# A minibinder for an archaeal PIN domain-containing protein

The target is a PIN domain-containing protein from Archaea.

Target sequence: MIKIVADTNALLMPFQTNLNIDAELDRLVGNHELIIPEPIIGELERLAGSLREAKAALKLARSRQIIPTKSSGDDAVLELAQKEKAHIITNDKDIIKKAQEAGLAVIRLKEGSRLAMENEWVD

Starting binder sequence: NLLLRLILAARSQDELSYYYNVLVEMFQAARARGGSRRERREIKRLMRALWRAYRRYRERLRRAQ

A model of the two together, with the target as the first chain:
């Protein structure tokens, strides 16, 4: 079972585009589990006050396993992914760099509502 | 190299996931002990072999659908 952590923007993307995140993850890696750092719930709650996609993203996130972290924000994504040896879904260049420095696989969000493995493109 | 051959022979998600976890642990251990650039490059070479095995697995999934 491959574990996957998405940053906040990646959780918003299914509701800003036609991305079917579960179908794309099934295509890329097969059987998987999307896990959520607890502080990301708080972030989505704050965004839901001003961004309607955040309400839908919050519902998605609350349907998954939520795991407490010591850190918040980007650091919570990296902390949980390192602990669980998860793949990270992100387009944030700083998160990508830190994930690669930790030896973790990165999944990018691409045009056309697709996901792609970052390491396949960089070699 | 035995690990390289095992990775290239992997055919299931369970095998791919196992070798991914092994390589992440090796990479993180090498960083924690201040491992050389050569050591980290070798682990990255094994990770590239893992991604080739993932590509074959994804192709099998696509053909099975």
């Amino acid at each position: 079972m491959i574990k996957i952590v998405a940053d906040t923007n990646a959780l918003l993307m299914p509701f800003q585009t036609n991305l079917n995140i579960d179908a794309e993850l099934d295509r890329l890696v097969g059987n998987h589990e999307l896990i959520i750092p607890e502080p990301i719930i708080g972030e989505l709650e704050r965004l839901a006050g001003s961004l309607r996609e955040a309400k839908a993203a919050l519902k998605l996130a609350r349907s998954r396993q939520i795991i407490p972290t010591k850190s918040s924000g980007d650091d919570a994504v990296l902390e949980l992914a390192q602990k669980e040896k998860a793949h990270i879904i992100t387009n944030d260049k700083d998160i990508i760099k830190k994930a690669q420095e930790a030896g973790l696989a990165v999944i990018r969000l691409k045009e056309g509502s697709r996901l792609a493995m970052e390491n396949e493109w960089v070699d | 190299n035995l690990l390289l051959r095992l990775i290239l022979a992997a055919r299931s998600q369970d095998e791919l996931s196992y070798y991914y976890n092994v390589l992440v642990e090796m990479f993180q251990a090498a960083r924690a002990r201040g491992g050389s650039r050569r050591e980290r490059r070798e682990i990255k070479r094994l990770m590239r072999a893992l991604w080739r095995a993932y590509r074959r697995y994804r192709e099998r999934l696509r053909r099975a659908q």

All structures and binding effects here come from computation, not measurement.

## The binder's helices 2 and 3

Met47, in the binder's helix 3, rests against target Gly103. Is binding better with glutamine in place of Met47, or not?

Prediction: Better, yes, and this becomes the working design. Gln47 only grazes Gly103, while binder Gln13 gains contact with target Ile2. A polar amide may suit this spot beside a target loop better than a greasy side chain does.

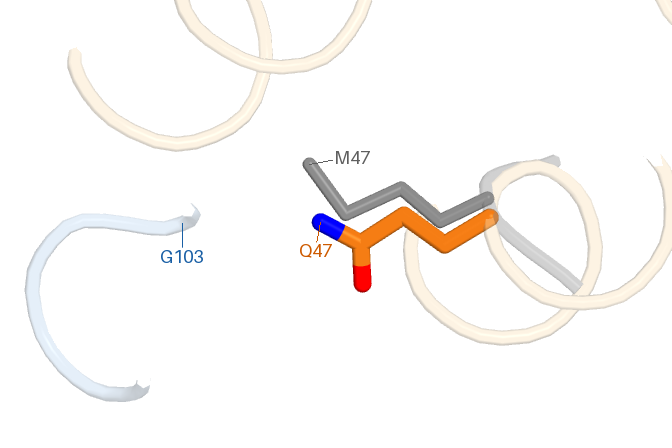
Glutamine (orange) in place of binder Met47 (gray), with target Gly103 in blue. Dashes in these pictures mark polar contacts in a single prediction; some don't hold up in repeat predictions, and the text doesn't count them.

Tyr20, in the binder's helix 2, lies against target Lys85, His87 and Ala105 and hydrogen-bonds to the backbone of Ala86 and Ala105. Does aspartate in place of Tyr20 favour binding or disfavour it?

Prediction: Disfavours it, strongly. The binder can no longer be placed reliably on the target. A short, charged side chain probably cannot supply the ring's packing or reach the backbone as tyrosine does.

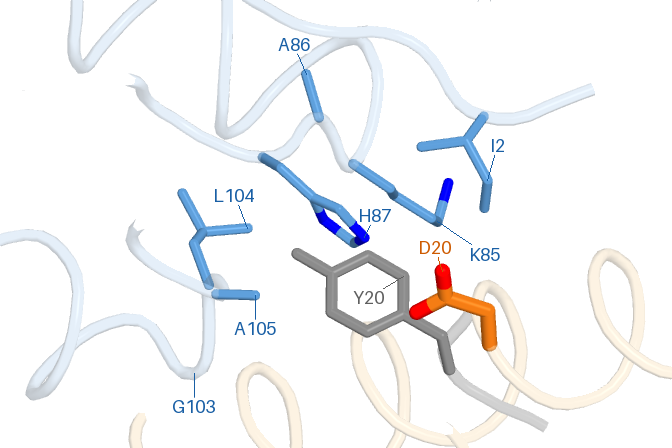
Aspartate in place of binder Tyr20, with target Lys85, Ala86, His87 and Ala105.

Binder Arg52, in helix 3, makes no lasting contact with the target. True or false: serine in place of Arg52 strengthens binding?

Prediction: False; binding is essentially unchanged. Ser52 finds no steady partner either. Elsewhere, binder Tyr20 picks up target Leu104 and binder Tyr57 picks up target Val29, without evident benefit, so Arg52 stays.

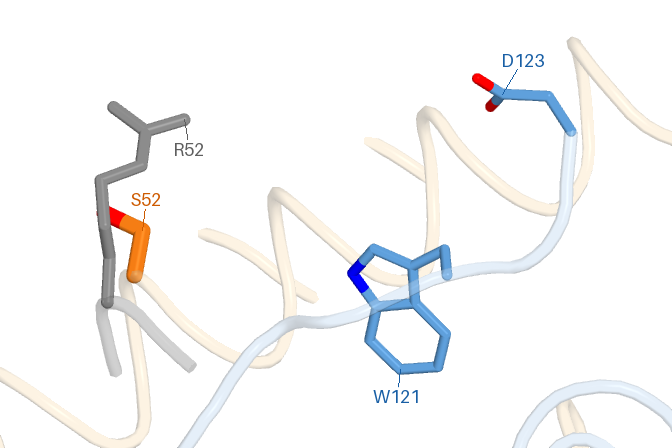
Serine in place of binder Arg52, with target Trp121 and Asp123.

Binder Arg62, near the end of helix 3, has no consistent target partner. Does binding rise with lysine in place of Arg62?

Prediction: No, it stays flat, and the replacement is dropped. Lysine keeps the positive charge and is equally unengaged, so the target probably sees little difference.

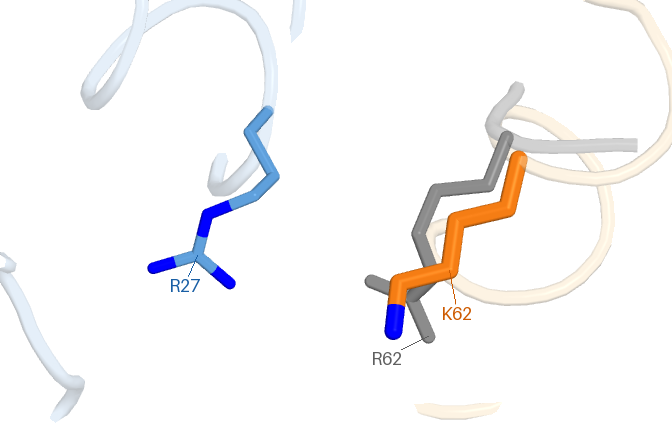
Lysine in place of binder Arg62, with target Arg27.

Back at binder position 52, where arginine has no steady hold on the target, is binding better with threonine in place of Arg52?

Prediction: Not better; about the same, and the working design stands. Like serine, threonine forms no lasting contact, which suggests that this position contributes little to the interface.

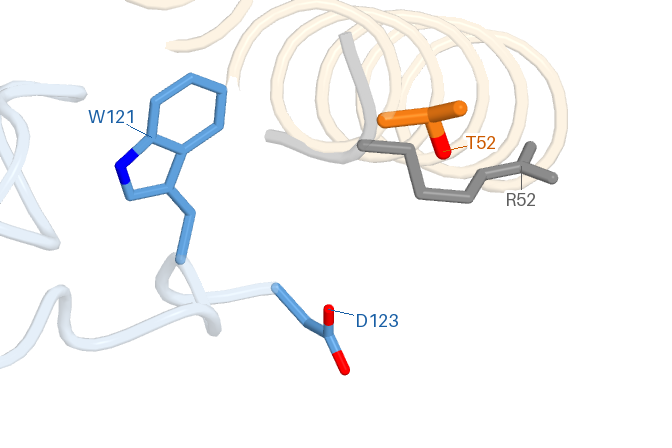
Threonine in place of binder Arg52, with target Trp121 and Asp123.

## The target-facing side of helix 2

Binder Gln13 touches target Ile2 and Asn31 and hydrogen-bonds to the backbone of Val29 and Asn31. Does lysine in place of Gln13 favour binding or disfavour it?

Prediction: Disfavours it by a wide margin, and no dependable bound arrangement emerges. Glutamine's amide can both donate and accept hydrogen bonds, whereas lysine only donates and brings a charge, a likely mismatch for this stretch of backbone.

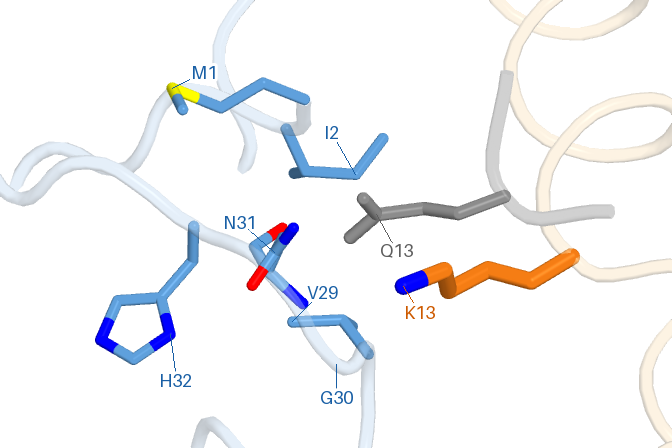
Lysine in place of binder Gln13, with target Ile2, Val29 and Asn31.

Binder Val24 nestles against target Lys85 and Leu104. True or false: glutamine in place of Val24 strengthens binding?

Prediction: False; binding gets much weaker, and the binder's placement becomes uncertain. Leucine and the hydrocarbon stem of lysine probably offer a snug nonpolar seat that a longer, polar side chain fits poorly.

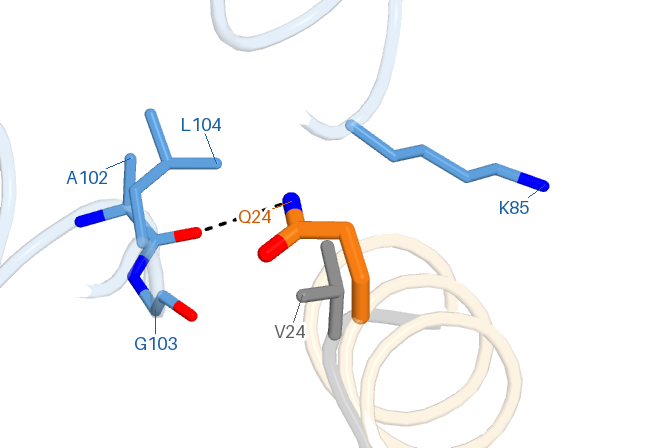
Glutamine in place of binder Val24, with target Lys85 and Leu104.

Binder Tyr20 still contacts target Lys85, His87 and Ala105, with hydrogen bonds to the Ala86 and Ala105 backbone. Does binding rise with proline in place of Tyr20?

Prediction: No, it falls steeply, leaving no trustworthy model of the complex. Proline lacks both the aromatic ring and the hydroxyl, and it may also distort helix 2.

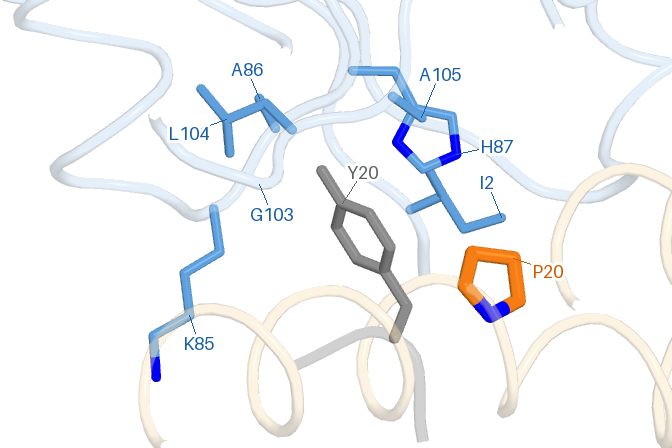
Proline in place of binder Tyr20, with target Lys85, Ala86, His87 and Ala105.

## The target's C-terminal region

Binder Trp51, in helix 3, leans on target Ala105 and Met117. Is binding better with threonine in place of Trp51, or not?

Prediction: Not better; essentially unchanged, so Trp51 stays. Thr51 only brushes target Trp121, which binder Tyr20 now touches too. The large ring seems dispensable, perhaps because the new tyrosine contact offsets its loss.

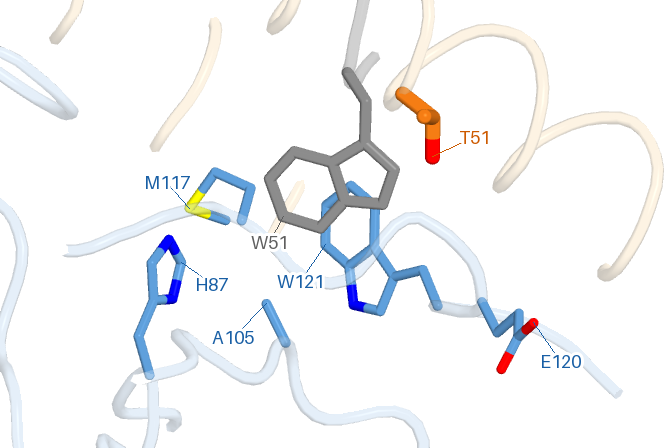
Threonine in place of binder Trp51, with target Ala105, Met117 and Trp121.

Binder Phe27, in helix 2, covers target Glu101, Ala102 and Gly103, where a helix runs into a loop. Does valine in place of Phe27 favour binding or disfavour it?

Prediction: Favours it greatly, and Val27 joins Gln47 in the working design. Valine keeps the Ala102 and Gly103 contacts. Binder Tyr20 gains target Leu104, while binder Gln28 loses its hydrogen bond to the backbone of target Ala102. The smaller side chain may let helix 2 settle more comfortably, though the contacts alone do not explain so large a gain.

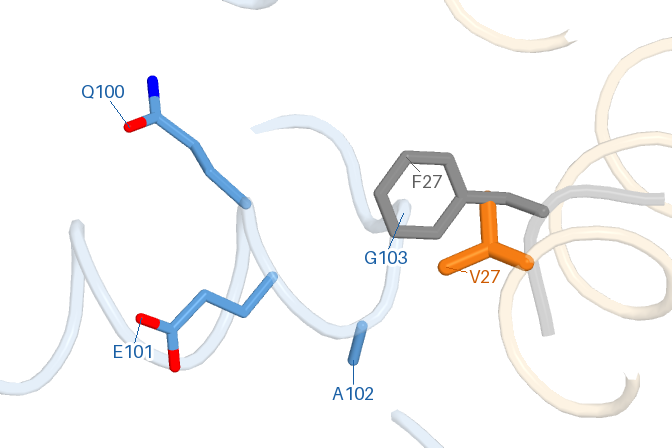
Valine in place of binder Phe27, with target Glu101, Ala102 and Gly103.

## The target's N-terminal region

Binder Arg58, in helix 3, lies against target Leu28. True or false: glutamate in place of Arg58 strengthens binding?

Prediction: False; binding hardly changes, and Arg58 is retained. Glu58 keeps the Leu28 contact and forms a salt bridge with target Arg27, while binder Tyr54 trades target Ile2 for His87 and Met117. The new charge pair may barely repay the cost of shedding water.

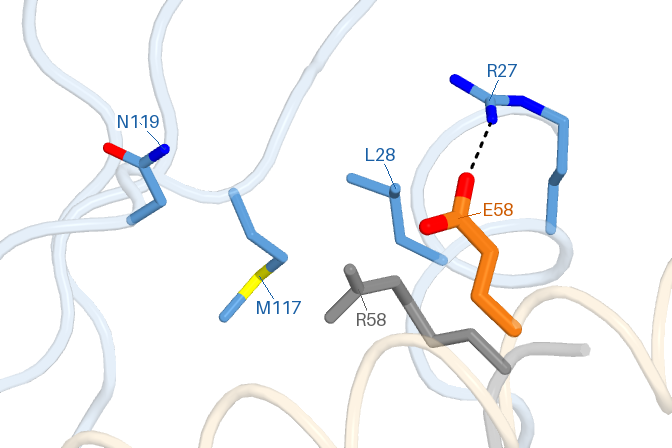
Glutamate in place of binder Arg58, with target Arg27 and Leu28.

Binder Ser17, in helix 2, just skims target Met1 and Ile2. Does binding rise with aspartate in place of Ser17?

Prediction: No, it stays level, so Ser17 remains. Asp17 and binder Tyr20 both meet target Ile2, and the tyrosine adds hydrogen bonds to target His87 and the Lys85 backbone. However, binder Gln13 loses its contacts with target Ile2 and Asn31, including a backbone hydrogen bond. The gains and losses plausibly cancel.

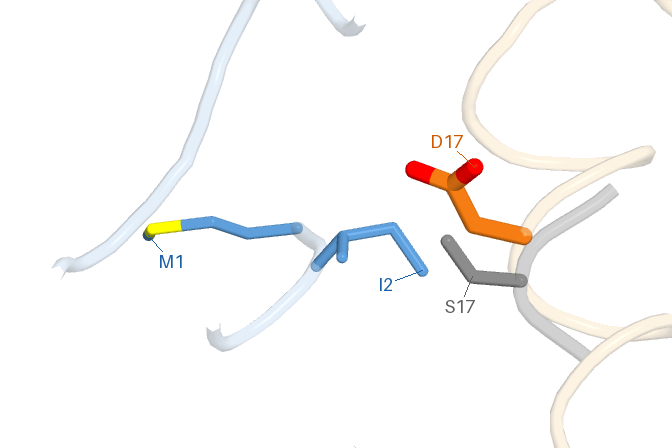
Aspartate in place of binder Ser17, with target Met1 and Ile2.

Binder Tyr54, in helix 3, sits against target Ile2. Is binding better with histidine in place of Tyr54, or not?

Prediction: It is not; it's worse. His54 makes only glancing contact with target Ile2, Leu28 and Val29. Its smaller, more polar ring probably covers this hydrophobic patch less well.

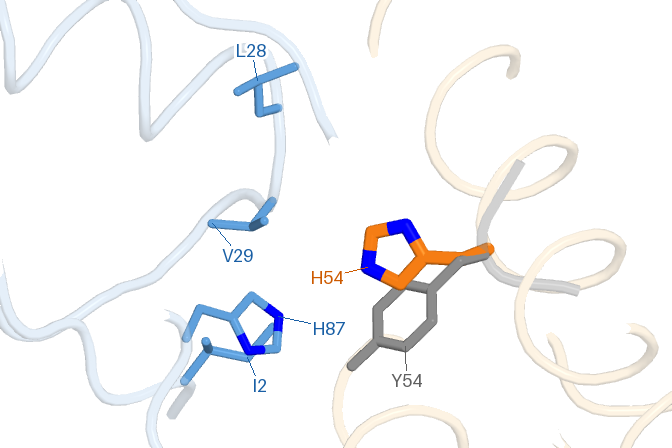
Histidine in place of binder Tyr54, with target Ile2, Leu28, Val29 and His87.

## The middle of helix 2 and the face of helix 3

Binder Tyr20 now touches target Lys85, His87, Leu104 and Ala105 and keeps its backbone hydrogen bonds to Ala86 and Ala105. Does arginine in place of Tyr20 favour binding or disfavour it?

Prediction: Disfavours it heavily, with no convincing docked position. Arginine offers length and hydrogen-bond donors, yet fares poorly like aspartate and proline. The site appears to need tyrosine's pairing of a neutral ring with a hydroxyl.

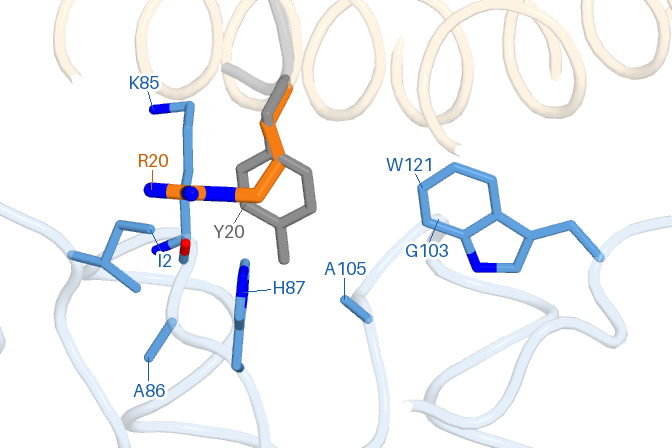
Arginine in place of binder Tyr20, overlaid on the working design's pose, with target Lys85, Ala86, His87 and Ala105.

Binder Gln47 lightly touches target Gly103 and Trp121. True or false: methionine in place of Gln47, restoring the starting residue, strengthens binding?

Prediction: False; binding gets weaker, although methionine makes fuller contact with both target residues. The contacts do not explain this, but it agrees with the earlier preference for glutamine here.

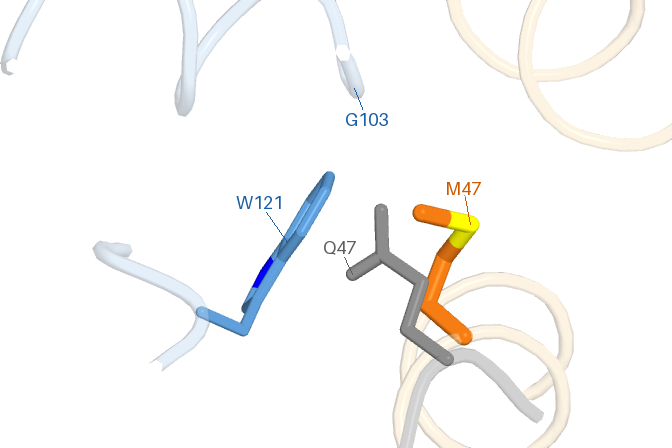
Methionine in place of binder Gln47, with target Gly103 and Trp121.

In the working design, binder Trp51 rests on target Met117, Asn119 and Trp121. Does binding rise with lysine in place of Trp51?

Prediction: No, it falls sharply. Lys51 keeps Asn119 and Trp121 but loses Met117, while binder Lys44 gains target Val122 and binder Tyr54 gains target Trp121. Since threonine is tolerated in an earlier design, the positive charge is a likelier cause than the missing ring.

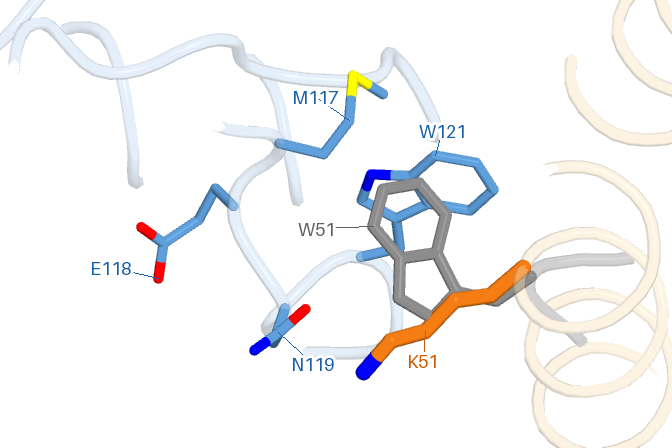
Lysine in place of binder Trp51, with target Met117, Asn119 and Trp121.

Binder Arg58 still leans on target Leu28. Is binding better with valine in place of Arg58, or not?

Prediction: No, it's worse, even though valine also touches Leu28. Arginine and glutamate are both longer and more comfortable in a helix than branched valine, which may account for a difference that the contacts leave unexplained.

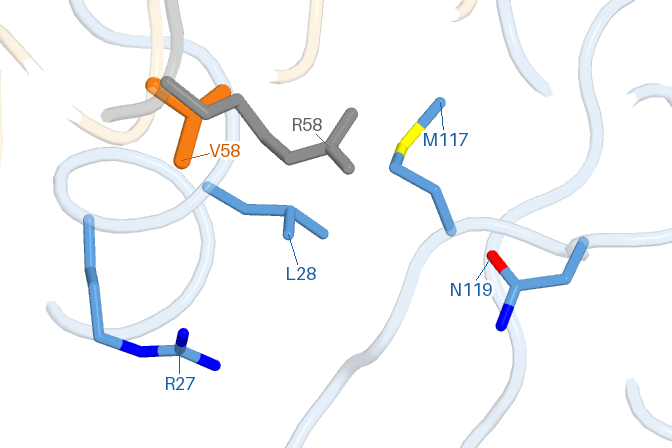
Valine in place of binder Arg58, with target Arg27 and Leu28.

Binder Trp51 remains against target Met117, Asn119 and Trp121. Does glutamine in place of Trp51 favour binding or disfavour it?

Prediction: Favours it, and Gln51 enters the working design. It touches Asn119 and Trp121 and hydrogen-bonds to the Asn119 backbone. Binder Tyr20 gains a hydrogen bond to target His87, and binder Gln47 and Tyr54 reach target Val122 and Trp121, respectively. The amide seems to suit this loop, offering more reach than threonine without lysine's charge.

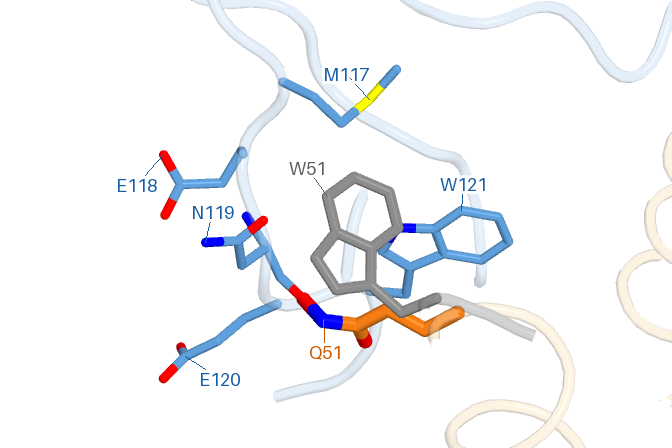
Glutamine in place of binder Trp51, with target Met117, Asn119 and Trp121.

## The whole interface

The best design overall carries valine in place of Phe27, glutamine in place of Met47 and glutamine in place of Trp51. It is predicted to bind far better than the starting binder, and its interface is modelled with confidence.

Final binder sequence: NLLLRLILAARSQDELSYYYNVLVEMVQAARARGGSRRERREIKRLQRALQRAYRRYRERLRRAQ

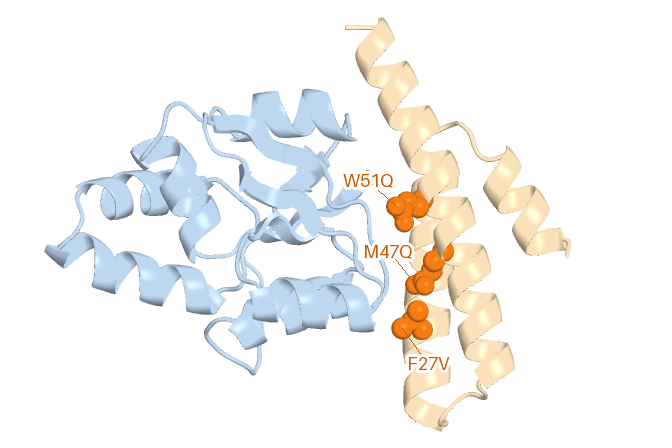
The final complex, with the target pale blue, the binder pale orange and the side chains that differ from the start as orange spheres.

What does this target want from a binder? On helix 2, the predictions favour tyrosine at position 20, which packs against target His87 and nearby residues and hydrogen-bonds to the Ala86 and Ala105 backbone. They also favour glutamine at 13 for the target backbone around Val29 and Asn31, and compact, nonpolar valines at 24 and 27, facing target Leu104 and Ala102, respectively.

On helix 3, they favour neutral amides at 47 and 51 beside the target's C-terminal loop, tyrosine at 54 against target Ile2, and a long side chain of either charge at 58. Binder positions 17, 52 and 62 seem indifferent to the replacements tried.

The largest predicted losses, and so the main things to avoid in the binder, come from replacing Tyr20, putting lysine at 13 or 51, and putting glutamine at 24. Phenylalanine at 27 is also far behind valine in the predictions, while methionine at 47, histidine at 54 and valine at 58 carry smaller but clear costs.